The binder covers a largely hydrophobic surface of the ribosome association toxin RatA from Alphaproteobacteria. On one side lies a helical stretch rich in isoleucine and phenylalanine and edged with lysines. On the other, two strands are joined by a loop that presents a lysine and a tyrosine.

The target sequence is: MFMSIHSQEYLSDHSVKQIYSLITDIESYPEFLPWCGEAKVIDKFDNTIIADLSISFKYLTERYRSEVKLAPPKKSRAKIEVSTISGPFKYLNTTWELSSKGKGTLIKFNIDFCFKSTVLQKIIGIFFNKACEKMLAAFVSRANELYGK

The starting design, a 93-residue minibinder, is: EKRLLTKEQIRDMFLAVAEWFEENGIELTPSDANVEPDEESNRIFDQLVQYYFNGGSVKEFLARKAKELGPARARRIFVAILAMLFIQWILSQ

Structure prediction before any mutation:
């Protein structure tokens, strides 16, 4: 069994607070994320959000409940950790790490996941990384739309 | 009203397409991740799904379409179909 990881870094022109606000505004996701149909915050407690999302593509529709753990901006750093509580993955963990760099933000985006099949590992290396790049690109494009430039 | 595929059907169709590639000596390359589905690919995928719903074989469909399209066009379209099945399978996992 091999664990699969997708990692990206992107230097955004926008502030840590702006990027953090975008990533944590979960109910806006259907407006800009590929394949996302609905997103609803179910509960908030401490630094945790529970959200339900629907994903649709072609002949598939699925619903997921995600747990989002927040480390709000402090000293020019922030972190968001997303775990899928239910859904089709054995596990799927997404981490956003935000830190100030110059006038903007260095965004570190990591996805850690596990599938049961080794055949899937080969396919992941060809298609999954592209899908993850699309996800990050959607957030980057949304930031420019919301915050200018 | 849209008829959905089950996760098992998506997996079975994905594997059948992947096996067809292997049987026909078609290797995937990293550049295949850049193949974007177009209107023709979406239409042929919808035809495949309908054929499958009617009890048809994925491999028989691909073999027939490959003859109709020729090798280069078939490869582009079938890579797009494989990618669409992969995304659905991942989203269903």
């Amino acid at each position: 069994m091999f664990m699969s990881i997708h990692s990206q870094e992107y230097l955004s022109d926008h502030s840590v607070k702006q990027i953090y606000s975008l990533i944590t505004d979960i109910e806006s996701y259907p407006e800009f994320l590929p394949w996302c149909g609905e997103a609803k915050v179910i509960d908030k407690f401490d630094n945790t959000i529970i959200a339900d999302l629907s994903i649709s593509f072609k002949y598939l529709t699925e619903r997921y409940r995600s747990e989002v753990k927040l480390a709000p901006p402090k000293k020019s750093r922030a972190k968001i950790e997303v775990s899928t509580i239910s859904g089709p993955f054995k596990y799927l963990n997404t981490t956003w790490e935000l830190s100030s760099k110059g006038k903007g933000t260095l965004i570190k985006f990591n996805i850690d996941f596990c599938f049961k099949s080794t055949v899937l590992q080969k396919i992941i290396g060809i298609f999954f990384n592209k899908a993850c790049e699309k996800m990050l690109a959607a957030f980057v494009s949304r930031a420019n739309e919301l915050y200018g430039k | 009203e849209k008829r959905l595929l089950t996760k098992e059907q998506i997996r079975d169709m994905f594997l059948a397409v992947a096996e067809w590639f292997e049987e026909n000596g078609i290797e995937l390359t990293p550049s295949d991740a850049n193949v974007e589905p177009d209107e023709e690919s979406n239409r042929i995928f919808d035809q495949l799904v309908q054929y499958y719903f009617n009890g048809g074989s994925v491999k028989e469909f691909l073999a027939r379409k490959a003859k109709e399209l020729g090798p280069a066009r078939a490869r582009r379209i079938f890579v797009a179909i494989l990618a669409m099945l992969f995304i659905q399978w991942i989203l269903s996992q």

All structures and outcomes described here are computed, and none comes from an experiment. Each design makes one replacement in the best design so far and is compared with it, and a replacement is carried forward only where stated.

The first design makes the replacement Phe86Gln in the binder's fifth helix, where the phenylalanine rests against target Ile124, Phe127 and Phe128. Predicted affinity decreases. The binder can no longer be placed reliably on the target, so the glutamine's contacts are unknown, but a polar amide is probably a poor substitute for a ring among these hydrophobic residues.

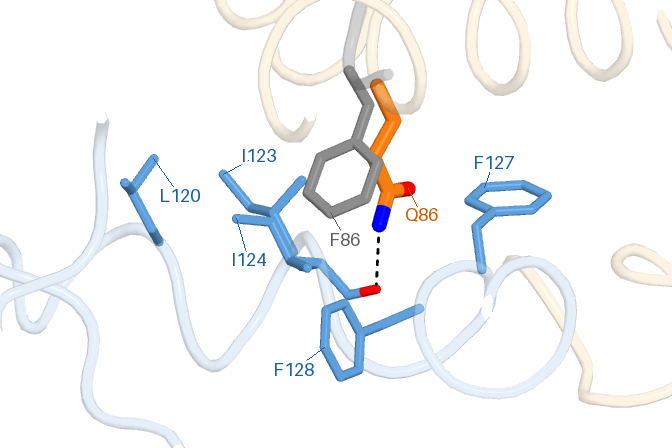
Phe86Gln is shown with the old side chain in gray, the new one in orange, and target Leu120, Ile123, Ile124, Phe127 and Phe128 in blue. Dashes in these pictures mark polar contacts in a single prediction; only those that persist from model to model count as bonds in the text.

Gln50Glu puts a negative charge in the third helix, where the glutamine only grazes target Tyr59. Predicted affinity is about the same. The glutamate makes no lasting contact with the target, and although some contacts rearrange around the binder's C-terminus, position 50 itself seems to contribute little.

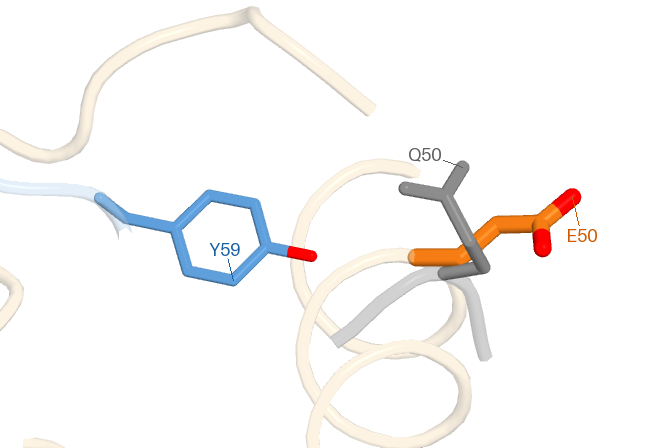
Gln50Glu is shown beside target Tyr59.

Lys2Ala shortens a residue in the binder's N-terminal loop that hydrogen-bonds to the backbone of target Lys58 and lies against target Tyr59. Predicted binding is essentially unchanged. The alanine keeps neither contact, while binder Leu91 gains one with target Trp35. The lysine's interactions may be worth little because they come from a flexible side chain near the end of the chain.

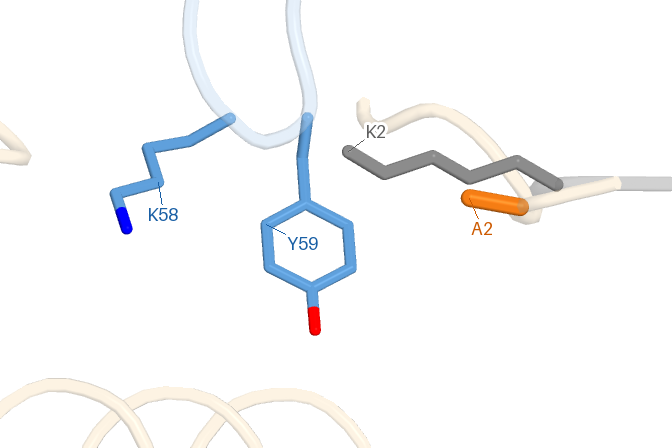
Lys2Ala is shown with target Lys58 and Tyr59.

Near the end of the fifth helix, Leu91Phe replaces a leucine that touches target Ile55 and Leu60 and makes a backbone hydrogen bond to target Tyr64. The replacement is predicted to strengthen binding greatly, and it is carried forward. The phenylalanine keeps the Ile55 contact and the hydrogen bond, leaves Leu60, and reaches target Trp35 and Phe89. Its broad ring probably fills this aromatic recess more completely than leucine can.

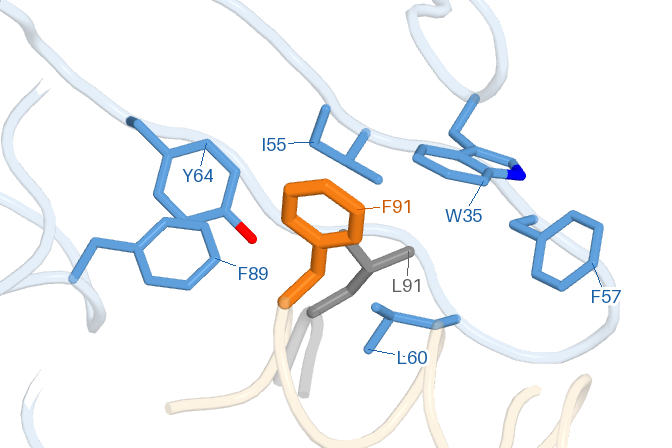
Leu91Phe is shown among target Trp35, Ile55, Phe57, Leu60, Tyr64 and Phe89.

Glu27Asp removes one methylene from a binder loop residue that forms a salt bridge with target Lys122. Predicted affinity increases, making this the best design so far. The aspartate has no persistent contact with the target, so the contacts do not explain the gain. The result does suggest that the salt bridge is dispensable, as ion pairs exposed to water often are.

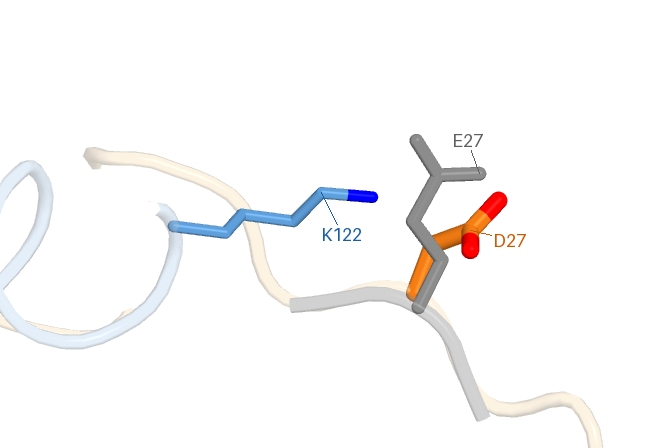
Glu27Asp is shown near target Lys122.

Phe91Leu restores the original leucine in place of the ring that sits against target Trp35, Ile55 and Phe89. Predicted affinity is much lower. The leucine touches target Trp35 and Ile55 and makes the backbone hydrogen bond to target Tyr64, but it misses target Phe89. Binder Phe14 also loses touch with target Ile123. The reversal supports the idea that the ring's fuller fit is what matters here.

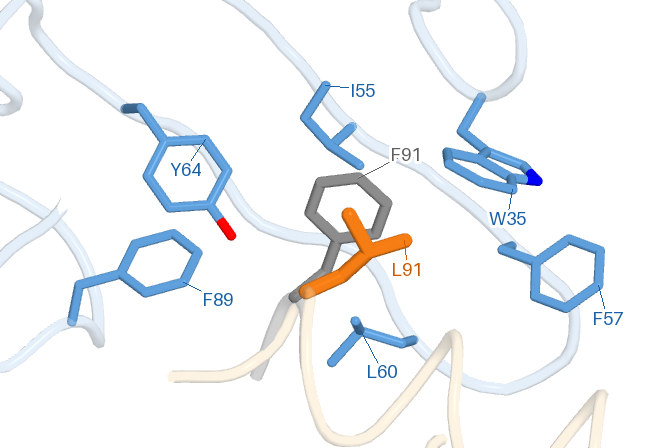
Phe91Leu is shown among target Trp35, Ile55, Phe57, Leu60, Tyr64 and Phe89.

One position along, Ser92Leu replaces a small polar residue lying against target Leu60. This is predicted to weaken binding sharply. The leucine meets target Ile55 instead, the binder shifts on the target, and binder Phe91 loses its contact with target Phe89. The likely reading is that there is too little room for leucine, and accommodating it unseats the neighboring ring.

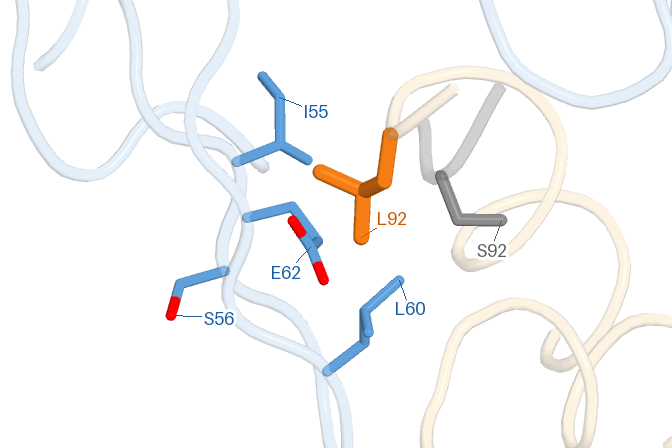
Ser92Leu is shown with target Ile55, Ser56, Leu60 and Glu62, with the old binder laid onto the new pose.

Phe86Arg puts a long, positively charged side chain in place of the ring that contacts target Ile124, Phe127 and Phe128. Predicted affinity decreases steeply. As with glutamine, no dependable arrangement of the complex emerges. Both results suggest that this patch needs a nonpolar partner, and burying a charge is probably costlier still than burying an amide.

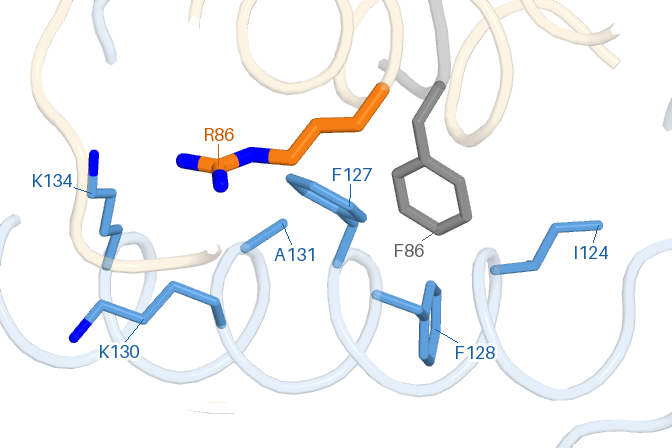
Phe86Arg is shown with target Ile124, Phe127, Phe128, Lys130, Ala131 and Lys134.

In the N-terminal loop, Leu5Val alters a residue that both leans on target Tyr59 and shares a backbone-to-backbone hydrogen bond with it. Predicted affinity is lower. Valine still touches the tyrosine, but the hydrogen bond is gone, and binder Phe14 loses target Leu120 and Ile123 as other contacts rearrange. Branching next to the backbone may move the loop out of its preferred alignment.

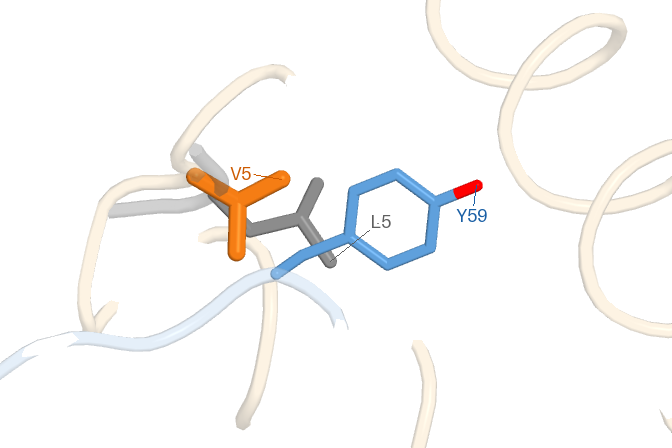
Leu5Val is shown beside target Tyr59.

Asn34His, in the second helix, replaces an asparagine that hydrogen-bonds to target Lys130. There is no appreciable change in predicted affinity. Histidine preserves the hydrogen bond and also rests against the lysine, while binder Ile90 loses contact with target Phe113. Either side chain can accept a hydrogen bond, which may be why they serve equally well.

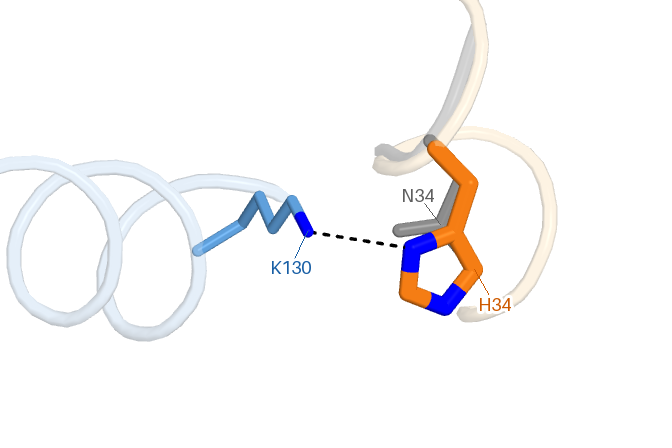
Asn34His is shown beside target Lys130.

Gln88Phe changes a fifth-helix residue that contacts target Phe57, Lys58 and Leu60 and hydrogen-bonds to the backbone of target Tyr59. Binding is predicted to be much weaker. The ring touches target Phe57, Tyr59 and Leu60 but cannot make the hydrogen bond. Binder Asn42 also loses its bond to target Lys58, which now pairs with binder Asp46. Glutamine probably holds this target loop through a precise polar interaction that extra hydrophobic surface cannot replace.

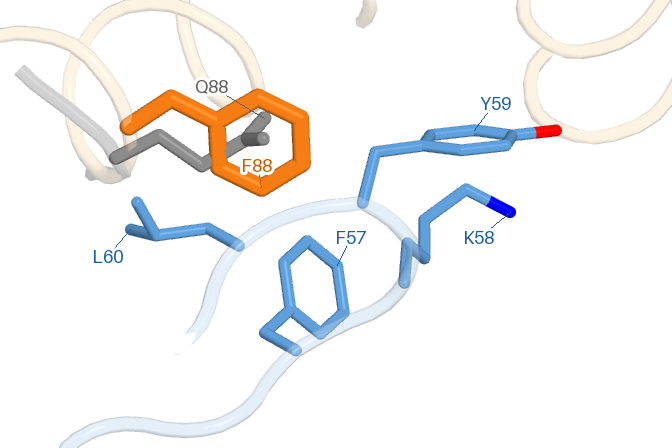
Gln88Phe is shown with target Phe57, Lys58, Tyr59 and Leu60.

In the third helix, Asn42Tyr replaces the asparagine that hydrogen-bonds to target Lys58. Predicted affinity falls a long way. The tyrosine lies against the lysine without bonding to it, and the like charge of binder Lys2 now sits close by. Binder Phe14 also trades target Leu120 and Ile123 for Ile124. A compact polar partner appears to suit target Lys58 better than a bulky ring.

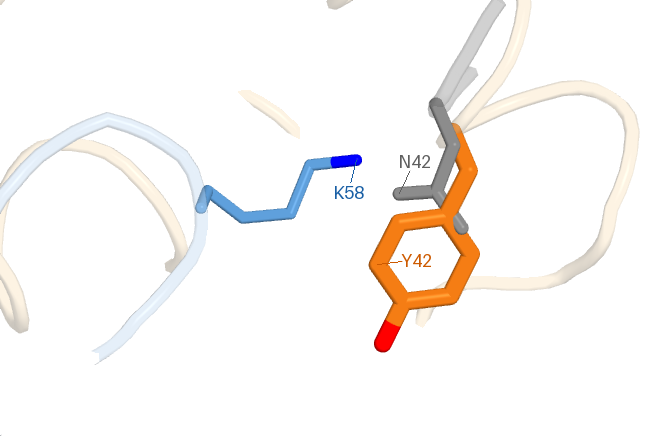
Asn42Tyr is shown beside target Lys58.

Ala33Trp enlarges a second-helix residue that touches target Ile126, Phe127 and Lys130. The replacement is predicted to weaken binding. Tryptophan retains the latter two contacts, but binder Asn34 loses its hydrogen bond to target Lys130, and binder Leu82 and Ala83 lose target Ile123 and Phe127, respectively. Despite some new contacts elsewhere, the indole probably props the binder away from the target's helix.

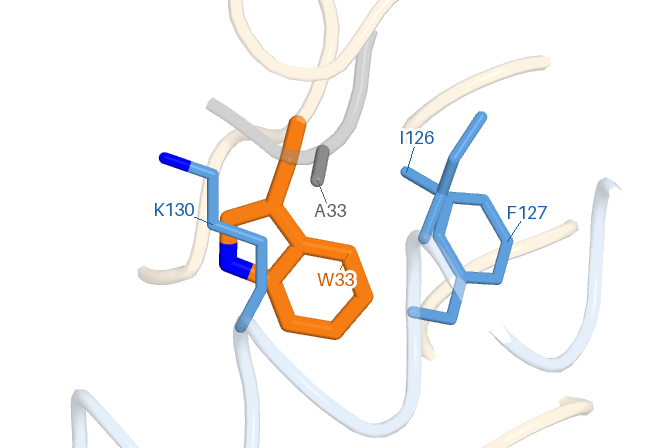
Ala33Trp is shown with target Ile126, Phe127 and Lys130.

Ile87Val trims one carbon from a fifth-helix residue set against target Trp35 and Phe57. Predicted affinity decreases. Valine touches the same residues, so the contacts alone give no explanation, though the shorter side chain may fit less snugly against the rings.

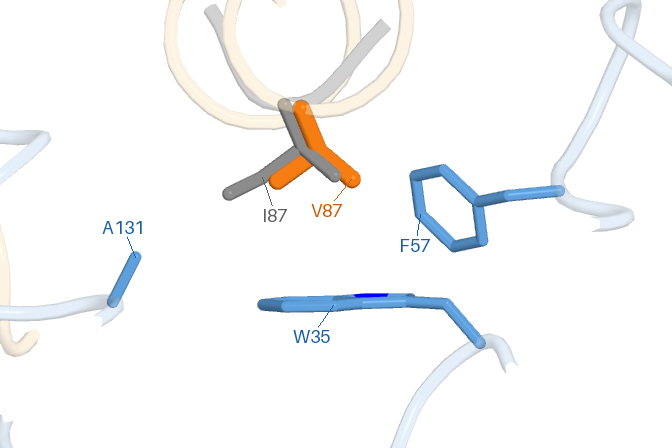
Ile87Val is shown with target Trp35, Phe57 and Ala131.

Lys2Arg exchanges one positive side chain for another at a position that, in the best design so far, touches target Tyr59. Predicted affinity stays about level. Arginine keeps that contact and adds a hydrogen bond to the backbone of target Lys58. Together with the alanine result, this suggests that contacts made from position 2 count for little.

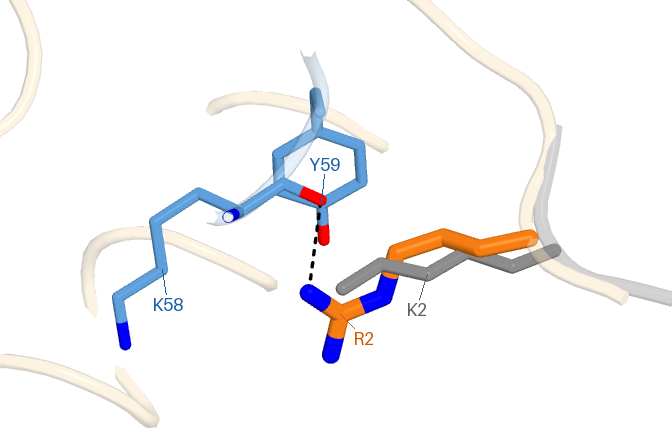
Lys2Arg is shown with target Lys58 and Tyr59.

In the first helix, Phe14Leu replaces a ring that rests on target Leu120 and Ile123. Predicted affinity is higher, and the replacement is kept. The leucine touches only target Leu120, and binder Leu82 also loses its contact with target Ile123. These losses do not account for the improvement, although a smaller aliphatic side chain might settle more easily against this edge of the target.

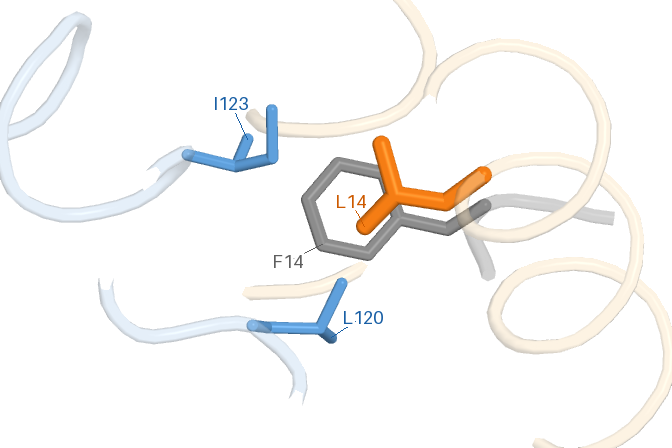
Phe14Leu is shown with target Leu120 and Ile123.

Ala33Tyr places a phenol ring where the alanine now contacts target Phe127 and Lys130. This is predicted to weaken binding greatly. The tyrosine lies against target Ile126 instead and makes a backbone hydrogen bond to target Lys130. Among other rearrangements, binder Trp89 loses target Ile124 and binder Ile90 loses target Phe113. Both aromatic replacements point to limited room at position 33, though size alone does not explain why tyrosine costs more than tryptophan does in the earlier design.

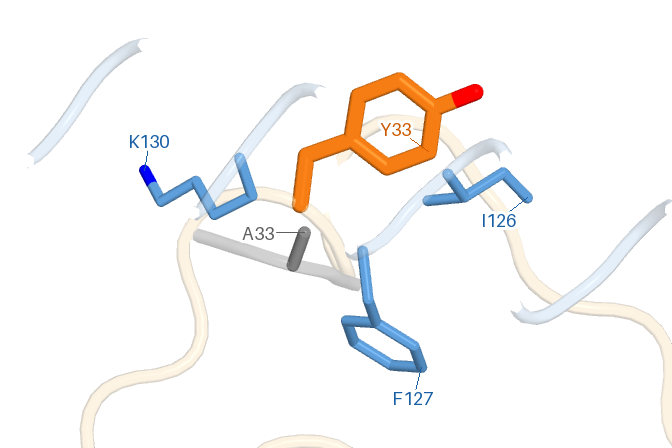
Ala33Tyr is shown with target Ile126, Phe127 and Lys130.

The best design overall is Phe14Leu/Glu27Asp/Leu91Phe. Its predicted affinity is much higher than that of the starting design, and its interface is modelled with confidence.

Its sequence is: EKRLLTKEQIRDMLLAVAEWFEENGIDLTPSDANVEPDEESNRIFDQLVQYYFNGGSVKEFLARKAKELGPARARRIFVAILAMLFIQWIFSQ

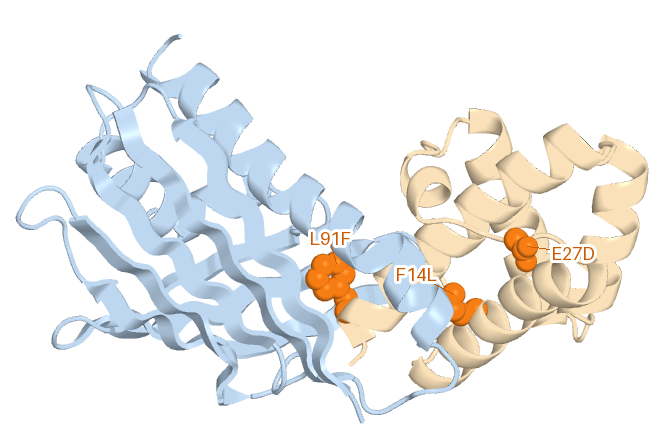
The whole final complex is shown with the target in pale blue, the binder in pale orange, and the side chains of Phe14Leu/Glu27Asp/Leu91Phe as orange spheres.

Against this target, the predictions favor a binder whose fifth helix supplies a closely fitted hydrophobic face. Binder Phe86 covers target Ile124, Phe127 and Phe128, binder Ile87 meets target Trp35 and Phe57, and binder Phe91 fills the space by target Trp35, Ile55 and Phe89. Polar or charged residues at position 86 are disfavored, as are the smaller valine at 87 and leucine at 91. Around the target's Lys58 and Tyr59 loop, the predictions favor keeping the hydrogen bonds made by the amides of binder Gln88 and Asn42 and by the backbone of binder Leu5.

Added bulk is not a general route to higher predicted affinity. Binder positions 33 and 92 do best with their small alanine and serine, and aromatic rings are disfavored at 42 and 88. Leucine is preferred to phenylalanine at binder position 14 and aspartate to glutamate at 27, for reasons the contacts leave open. Binder positions 2, 34 and 50 tolerate the replacements tried, with little predicted effect in either direction.